A nanobody against an archaeal lipoate–protein ligase, change by change

The target is a lipoate–protein ligase from a Thorarchaeota archaeon, possibly just one domain of it. Enzymes of this family attach the cofactor lipoate to other proteins. The binder is a nanobody, a single antibody domain that usually grips its target with three loops, CDR1, CDR2 and CDR3.

Target sequence: MRHNAVEFPEVGIVHKSSYKVPGGKLIKVSLEVEDRQISRILITGDFFIHPESTLPEIEENLIGCTLDKDEITEVIQSSLDARNAYPVGFTASDMAHAILKAFD

Starting binder sequence: EVQLQESGGGLVQAGGSLRLSCAASGSISGISVLGWYRQAPGKQREVVAVIFRNGTKIYVDSVKGRFTISRDNAKNTVYLQMNSLKPEDTAVYYCNVRYYRDEDYDEWGKGTLVTVSS

Backbone model:
């Protein structure tokens, strides 16, 4: 769980979502897009990932992704796998859904 | 359907370097994820590094800062530069390709043995 609100200066259009995973936790997303690719992203909520450093890595690895659910899901899943991470309250697919929900 | 052939494995002393190559029999430009995996004796195959079509690279913690994955679409080849090798890096290294939209589509190489002596 990310503890404090991280600054997300709004330089351009910011897309936002709030998604309660059925049976899980709340995921909030703020992101910007350039050239049809994610250029900045902040993911917060009341979920948990161990080790906690996995979440900033997920955010970093998402930079440059297109707005494709399968691509985003695979990046998130690969980030979790690389850390042998333990997420609580969501799946990679749930987080990808939350990200794309910002464009509904 | 793409066939994969790894090369570049061998015996190296701890602290040394190797570069693995994975040559694909066809175009890799449509392939979503290219990766290197390894399997040590008695262990399950684990991810080492993956590279996505958009250039995103992901590494397992134990190799971060030491290994670099790259791809050359013109040569239909993916590489793994392995520096500062340790005995725990000893394994058979496999190349893998996947498409995002077809989770049942996996293609694996035959593997190349890397042995790191102390």
């Amino acid at each position: 769980m990310r503890h404090n609100a991280v600054e997300f200066p709004e330089v351009g259009i910011v897309h936002k979502s709030s998604y309660k995973v059925p049976g899980g936790k709340l995921i909030k997303v703020s992101l910007e897009v350039e050239d049809r690719q994610i250029s900045r992203i902040l993911i917060t909520g009341d979920f948990f990932i161990h080790p906690e450093s996995t979440l900033p890595e997920i955010e970093e690895n998402l930079i440059g992704c297109t707005l494709d659910k399968d691509e985003i899901t695979e990046v998130i899943q690969s980030s979790l796998d690389a850390r042998n991470a333990y997420p609580v309250g969501f799946t990679a697919s749930d987080m990808a859904h939350a990200i794309l929900k910002a464009f509904d | 359907e793409v066939q994969l052939q790894e090369s570049g494995g061998g015996l190296v002393q701890a602290g040394g370097s190797l570069r693995l190559s994975c040559a694909a029999s066809g175009s890799i430009s449509g392939i979503s994820v290219l990766g290197w995996y390894r399997q040590a004796p008695g262990k399950q195959r684990e991810v080492v590094a993956v590279i996505f079509r958009n250039g995103t690279k992901i590494y397992v913690d134990s190799v971060k800062g030491r290994f670099t994955i790259s791809r050359d679409n013109a040569k239909n080849t993916v590489y793994l530069q392995m520096n500062s090798l340790k005995p725990e890096d000893t394994a058979v290294y496999y190349c893998n390709v996947r498409y995002y939209r077809d989770e049942d589509y996996d293609e694996w190489g035959k593997g190349t043995l890397v042995t790191v002596s102390s």

Residues are numbered straight along each chain, not by an antibody scheme. Every structure and every effect on binding described here is a structure prediction model's reasonable guess, not a laboratory measurement.

In the starting model, CDR2 does most of the work. The binder's Phe52 rests on the target's Glu74 and Val75, while Asn54 hydrogen-bonds to Glu71 and to the backbone of Gly64. Thr56 hydrogen-bonds to the backbone of Asn61, and Ile58 sits against Asn61, Ser78 and Ser79. The backbone of Tyr59 hydrogen-bonds to Arg83. Just past the loop, Val60 touches Ala82, Asp61 forms a salt bridge with Arg83, and Lys64 forms one with Glu57. CDR3 adds Arg98, in a salt bridge with Glu74, and Tyr100, lying against Asp70, Glu71 and Glu74.

Each round tries one or two changes on the running best, which is replaced only when a variant is predicted to be better.

Q: Is F52Y likely to be harmful to binding?
A: Yes, it is predicted to be harmful. In CDR2, Phe52 lies against the target's Glu74 and Val75. Tyr52 has no reliably modelled position, so its contacts can't be compared. Tyrosine adds a polar hydroxyl to the same ring, which may suit this partly greasy spot less well. Phe52 stays.

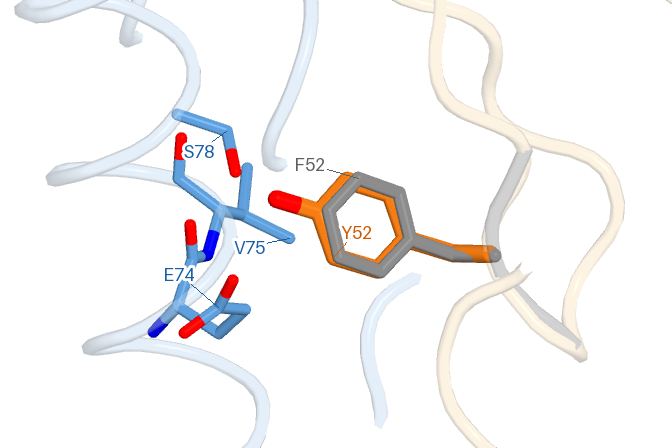
F52Y laid onto the earlier design's pose, near target residues Glu74, Val75 and Ser78, with the old side chain gray, the new one orange and the target blue. In every panel, a dashed line is a polar contact in that particular model; a bond that most other predictions lack is treated as absent in the text.

Q: Does Y59R weaken the interaction between the binder and the target?
A: Yes, the model expects a weaker interaction. Tyr59, near the end of CDR2, hydrogen-bonds to the target's Arg83 through its backbone. Arg59 is not placed with confidence. It would bring a positive charge towards Arg83, which is also positive, so repulsion is a plausible cause. Tyr59 stays.

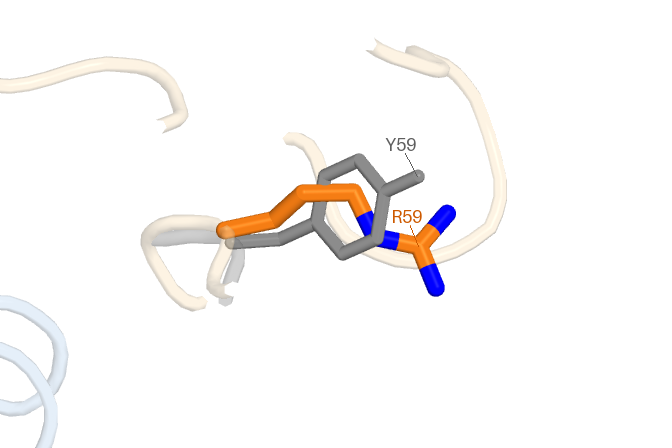
Y59R, with no target residue close enough to be drawn.

Q: I need a binder at least as good as the running best. Does the Y100L variant clear that bar?
A: Yes, and it is predicted to surpass it. In CDR3, Tyr100 lies against Asp70, Glu71 and Glu74 of the target. Leu100 keeps Asp70 and Glu74 but gives up Glu71. The contact list therefore doesn't explain the gain; perhaps a smaller, flexible side chain simply fits better here. Leu100 is carried forward.

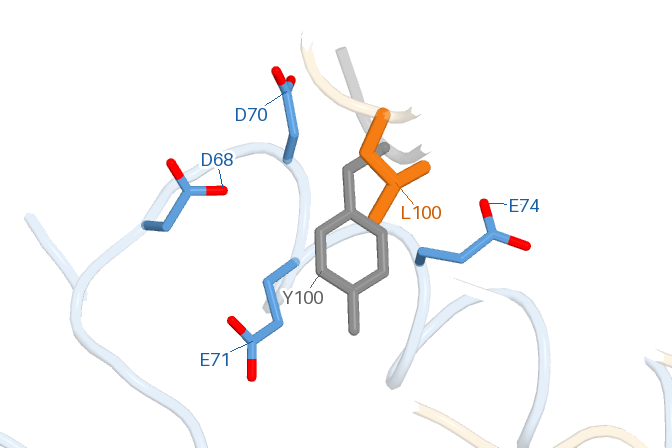
Y100L beside target residues Asp68, Asp70, Glu71 and Glu74.

Q: Is the R98I variant a stronger or weaker binder than the running best?
A: Much weaker, by prediction. Arg98 in CDR3 forms a salt bridge with the target's Glu74. Isoleucine has no charge and cannot make that bond, which probably accounts for much of the loss. The model gives Ile98 no dependable position, so nothing can be said about replacement contacts. Arg98 stays.

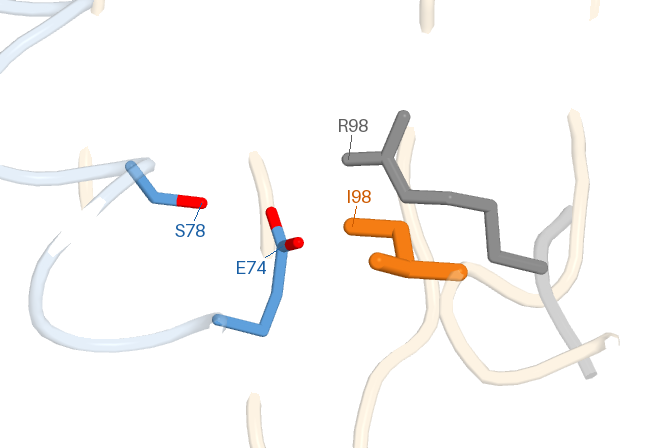
R98I near target residues Glu74 and Ser78.

Q: Is I58L likely to be harmful to binding?
A: Yes, very harmful, according to the model. Ile58 is the CDR2 residue resting on the target's Asn61, Ser78 and Ser79. Leucine is equally greasy and the same size, but branches at a different point, so shape is the likeliest problem. Leu58 can't be placed reliably, which leaves that unconfirmed. Ile58 stays.

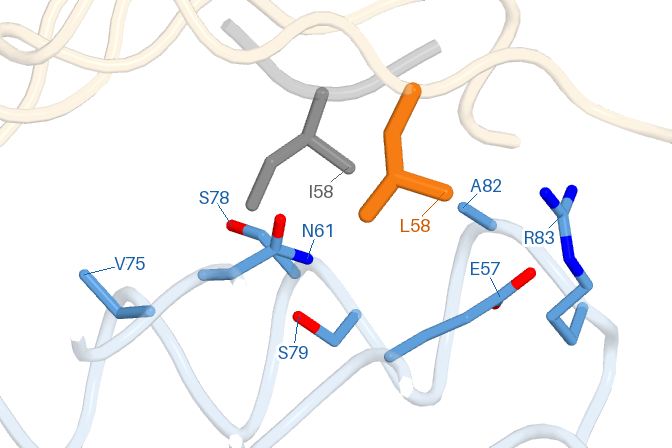
I58L near target residues Glu57, Asn61, Val75, Ser78, Ser79, Ala82 and Arg83.

Q: Does the pair I58V and Y59F weaken the interaction between the binder and the target?
A: Yes, the predicted weakening is large. Before the changes, Ile58 sits against the target's Asn61, Ser78 and Ser79, while Tyr59 now only grazes Ala82. Neither new side chain has a trustworthy position. Valine is smaller than isoleucine and may fill the site less fully, but the two changes came together, so the blame can't be divided. Neither is kept.

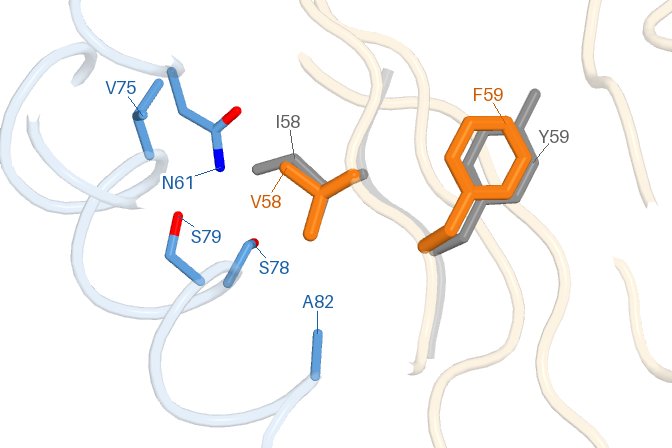
I58V and Y59F near target residues Asn61, Val75, Ser78, Ser79 and Ala82.

Q: I need a binder at least as good as the running best. Does the variant with N54D and Y59P clear that bar?
A: No, it is predicted to fall far short. Asn54 in CDR2 hydrogen-bonds to the backbone of the target's Gly64, and Tyr59 lightly touches Ala82. Asp54 would put a negative charge near the target's Glu71, and proline is unusually rigid; either could hurt. Both residues are modelled without confidence, and the round can't separate them. Asn54 and Tyr59 stay.

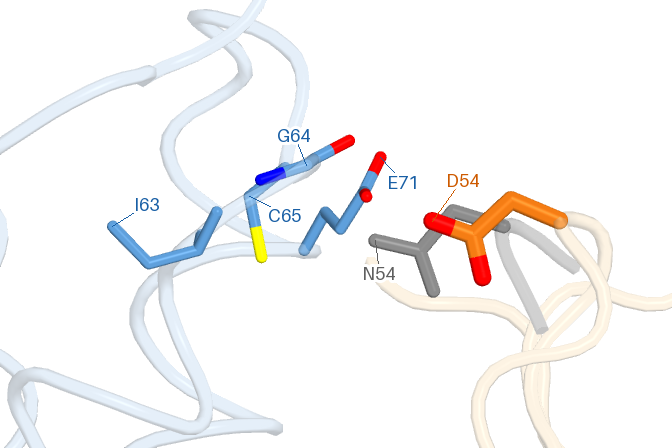
N54D laid onto the earlier design's pose, near target residues Ile63, Gly64, Cys65 and Glu71.

Q: Is the variant with N54S and D104G a stronger or weaker binder than the running best?
A: Stronger, the model predicts. Asn54's hydrogen bond to the backbone of Gly64 disappears, and the shorter Ser54 makes only slight contact with the target's Gly64, Cys65 and Glu71. In CDR3, residue 104 has no lasting contact before or after. The contacts don't explain the gain, though removing Asp104's negative charge near an acidic target surface may help. Credit can't be assigned to either change alone. Ser54 and Gly104 both join the running best.

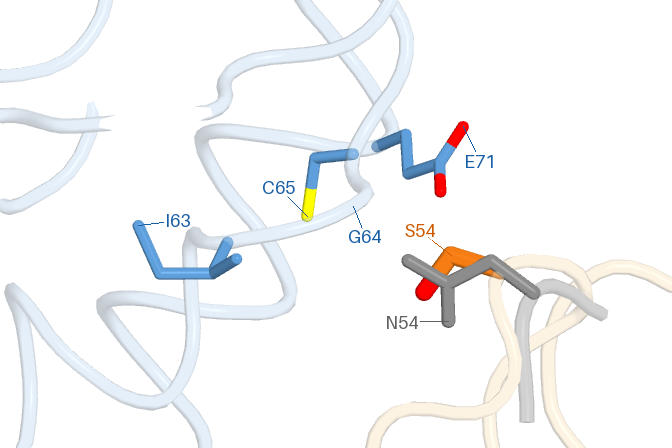
N54S near target residues Ile63, Gly64, Cys65 and Glu71.

Q: Is Y59W likely to be harmful to binding?
A: Yes, it is predicted to be harmful. Trp59 does gain a backbone hydrogen bond to the target's Arg83, where Tyr59 had only a light touch on Ala82. Elsewhere, however, the binder's Lys64 loses its salt bridge with Glu57. The bulkier tryptophan may disturb its surroundings, and the lost charge pair could outweigh the new bond. Tyr59 stays.

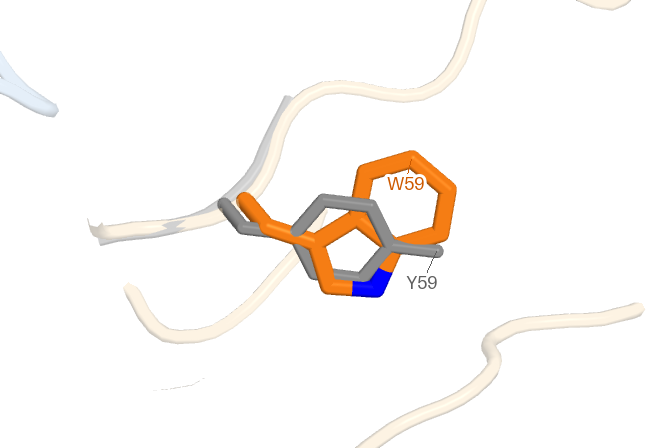
Y59W, with no target residue close enough to be drawn.

Q: Does I58H weaken the interaction between the binder and the target?
A: Yes, it is expected to weaken it greatly. Ile58 still rests on the target's Asn61, Ser78 and Ser79. Histidine swaps a greasy side chain for a polar ring, a likely poor match for a position that works by close packing. His58 has no dependable modelled position, so the contacts can't test that idea. Ile58 stays.

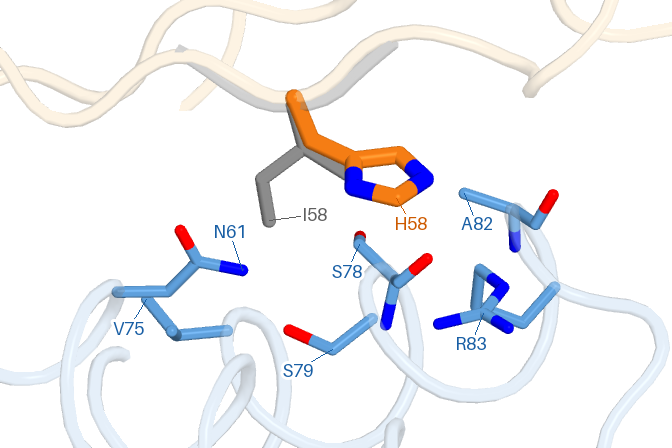
I58H laid onto the earlier design's pose, near target residues Asn61, Val75, Ser78, Ser79, Ala82 and Arg83.

Q: I need a binder at least as good as the running best. Does the I58L variant clear that bar, now that Ser54 and Gly104 are in place?
A: No, it is again predicted to fall far short. Ile58's neighbours on the target are still Asn61, Ser78 and Ser79, and Leu58 still can't be placed with confidence. Since greasiness and size are matched, the different branching remains the most plausible reason. Ile58 stays.

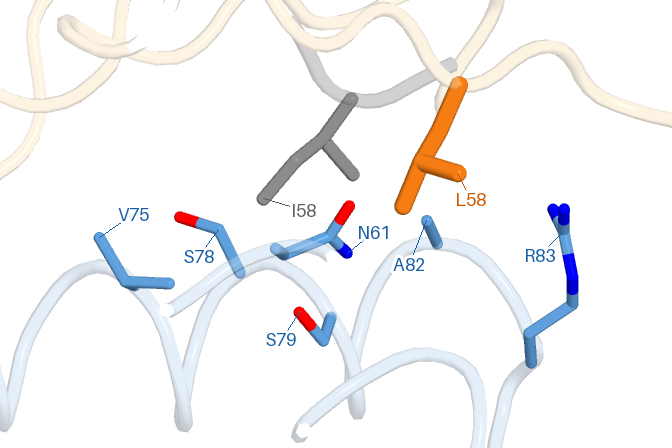
I58L near target residues Asn61, Val75, Ser78, Ser79, Ala82 and Arg83.

Q: Is the variant with F52W and L100A a stronger or weaker binder than the running best?
A: Much weaker, in the model's estimate. Phe52 now reaches Ser78 as well as Glu74 and Val75 on the target, while Leu100 covers Asp70 and Glu74. Tryptophan may be too large for the first site and alanine too small for the second. Neither is modelled reliably, and the loss can't be pinned on one of them. Phe52 and Leu100 stay.

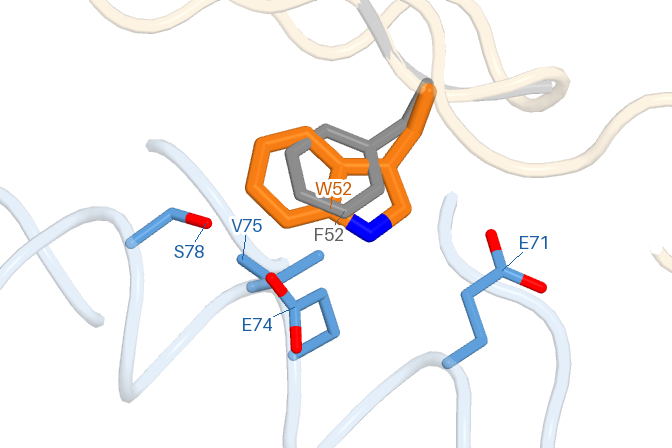
F52W laid onto the earlier design's pose, near target residues Glu71, Glu74, Val75 and Ser78.

Q: Is L100I likely to be harmful to binding?
A: Yes, it is predicted to be harmful. Ile100 touches the same target residues as Leu100, Asp70 and Glu74, so the contacts don't explain the drop. The two side chains differ only in where they branch, which hints that shape matters here too. Leu100 stays.

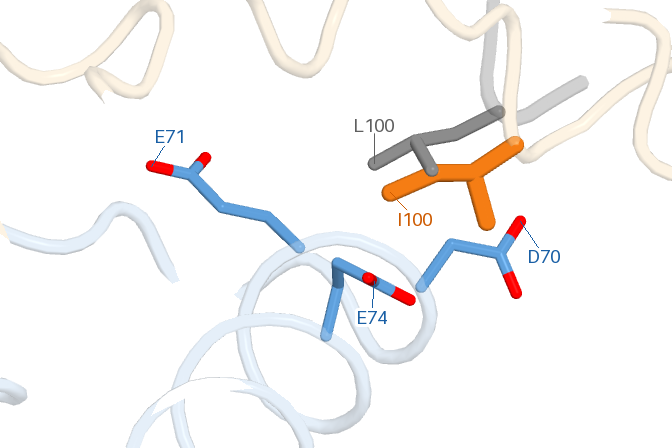
L100I near target residues Asp70, Glu71 and Glu74.

Q: Does T56N weaken the interaction between the binder and the target?
A: Yes, the predicted weakening is large. Asn56 in CDR2 keeps the hydrogen bond to the backbone of the target's Asn61 but loses the packing against that residue. Nearby, Phe52 loses Ser78 and Leu100 loses Glu74, while Val60 gains Ala82. The more polar asparagine probably packs less well, and that one gain doesn't make up for the losses. Thr56 stays.

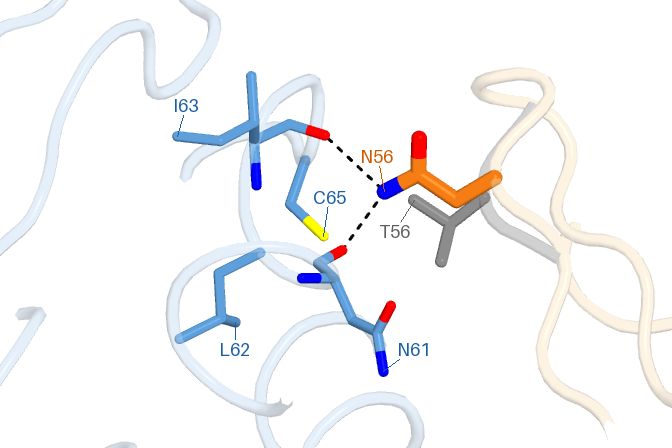
T56N near target residues Asn61, Leu62, Ile63 and Cys65.

Q: I need a binder at least as good as the running best. Does the F52V variant clear that bar?
A: No, it is predicted to fall short. Phe52 covers the target's Glu74, Val75 and Ser78; Val52 keeps only Val75. The binder's Val33 picks up Glu74, and Ile58 trades Ser79 for Val75. Valine is much smaller than phenylalanine, so these shifts probably don't fill the space it leaves. Phe52 stays.

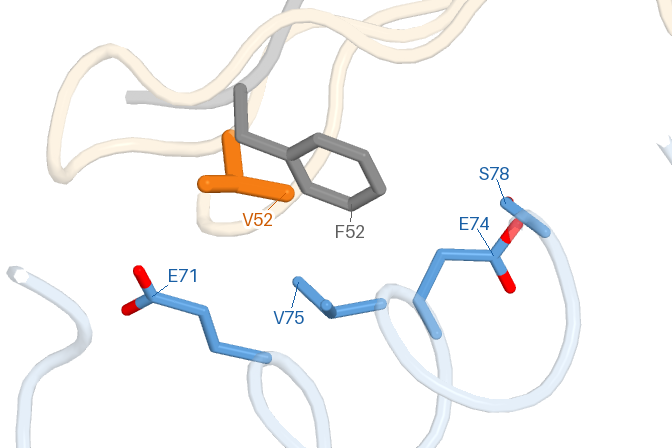
F52V near target residues Glu71, Glu74, Val75 and Ser78.

Q: Is the R101G variant a stronger or weaker binder than the running best?
A: Stronger, by prediction. Arg101 in CDR3 has no lasting contact with the target, and Gly101 only brushes Asp70. That is too little to explain the improvement, though it does suggest that the long, charged side chain wasn't contributing much. Gly101 is carried forward.

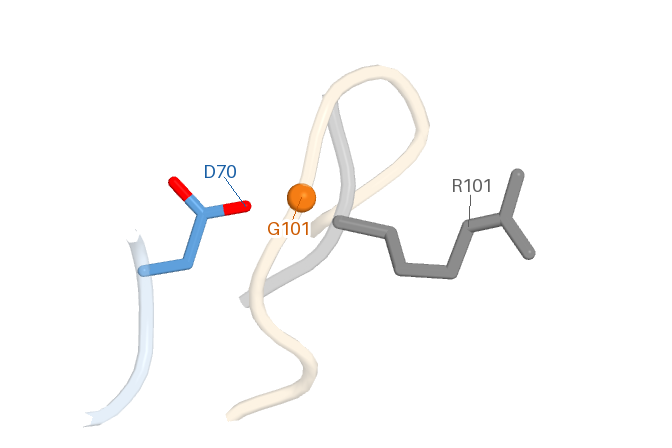
R101G near target residue Asp70.

Q: Is G30S likely to be harmful to binding?
A: No, it is predicted to be roughly neutral. Residue 30 is in CDR1 and has no lasting contact with the target as either glycine or serine. A small polar side chain away from the interface would be expected to matter little. Gly30 stays.

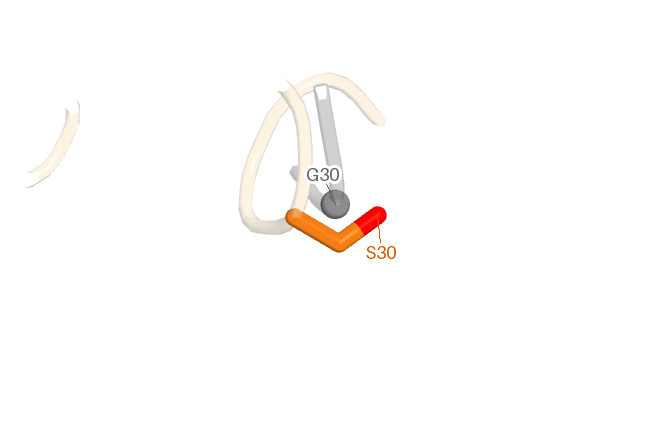
G30S, with no target residue close enough to be drawn.

Q: Does T56I weaken the interaction between the binder and the target?
A: No, the interaction is predicted to tighten. Ile56 gives up Thr56's hydrogen bond and packing at Asn61 and settles against the target's Cys65 instead. Around it, Val47 gains Ala82, Ser54 gains a hydrogen bond to Glu71, and Ile58 trades Ser79 for Val75. A larger, greasier side chain probably buries better here, offsetting the lost bond. Ile56 is carried forward.

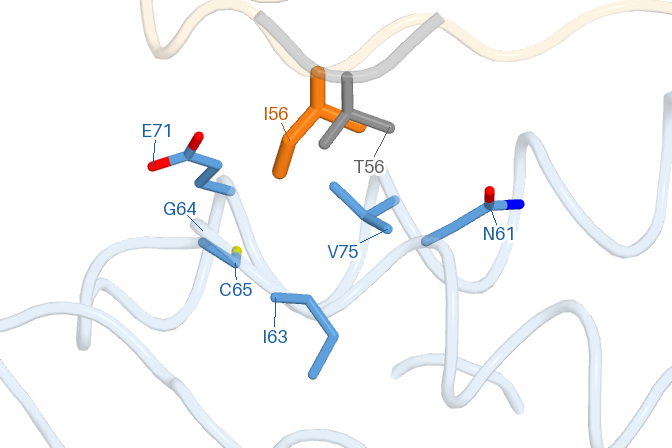
T56I near target residues Asn61, Ile63, Gly64, Cys65, Glu71 and Val75.

Q: I need a binder at least as good as the running best. Does the I31F variant clear that bar?
A: Yes, it roughly matches it, according to the model. Residue 31 in CDR1 has no lasting contact with the target before or after, so even a sizeable new ring has little to act on. With no predicted gain, Ile31 stays.

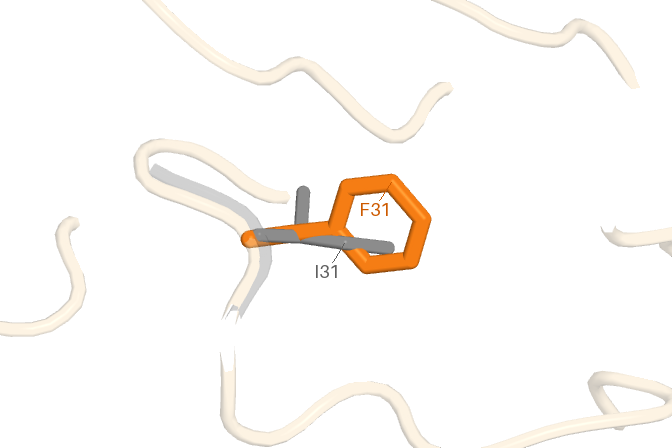
I31F, with no target residue close enough to be drawn.

The overall best is therefore the design from the T56I round. It carries N54S, T56I, Y100L, R101G and D104G, and is predicted to be far better than the start, with a confidently modelled interface.

Final binder sequence: EVQLQESGGGLVQAGGSLRLSCAASGSISGISVLGWYRQAPGKQREVVAVIFRSGIKIYVDSVKGRFTISRDNAKNTVYLQMNSLKPEDTAVYYCNVRYLGDEGYDEWGKGTLVTVSS

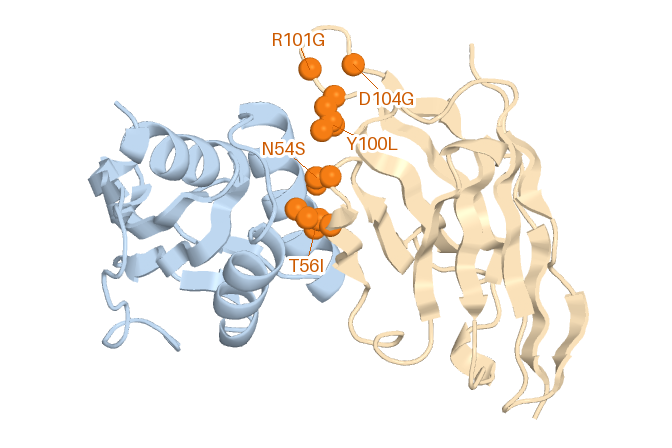
The whole final complex, with the target pale blue, the binder pale orange and the side chains that differ from the start shown as orange spheres.

What does this target want from a binder? The predictions favor a greasy CDR2 ridge flanked by well-placed charges. Position 58 is the strictest: isoleucine rests on Asn61, Val75 and Ser78 in the final model, and leucine and histidine are each predicted to be far worse. Valine fared badly too, though only alongside Y59F. Position 52 favors phenylalanine, against Glu74 and Val75; tyrosine and valine both lose ground, and tryptophan was tried only together with L100A. Position 56 favors isoleucine, against Cys65, over threonine, with asparagine far behind.

In CDR3, position 100 favors leucine, beside Asp70 and Glu74, over both tyrosine and isoleucine. Position 98 needs a positive charge to pair with Glu74; arginine does this, and the uncharged isoleucine is predicted to be much worse. Lys64 plays a similar part with Glu57, though it was never varied itself.

Some lessons are looser. Tyr59 is best left alone, since arginine and tryptophan each look worse. Serine at 54 and glycine at 104 arrived together, so their separate worth is unknown. Glycine at 101 is favored over arginine for reasons the contacts don't show. The CDR1 changes at 30 and 31 made little predicted difference.

The things to avoid are polar or misshapen side chains at 58, shrinking Phe52, and losing the charge at 98. Extra negative charge facing this acidic patch also looks risky, although the one variant that added it, N54D, came paired with Y59P.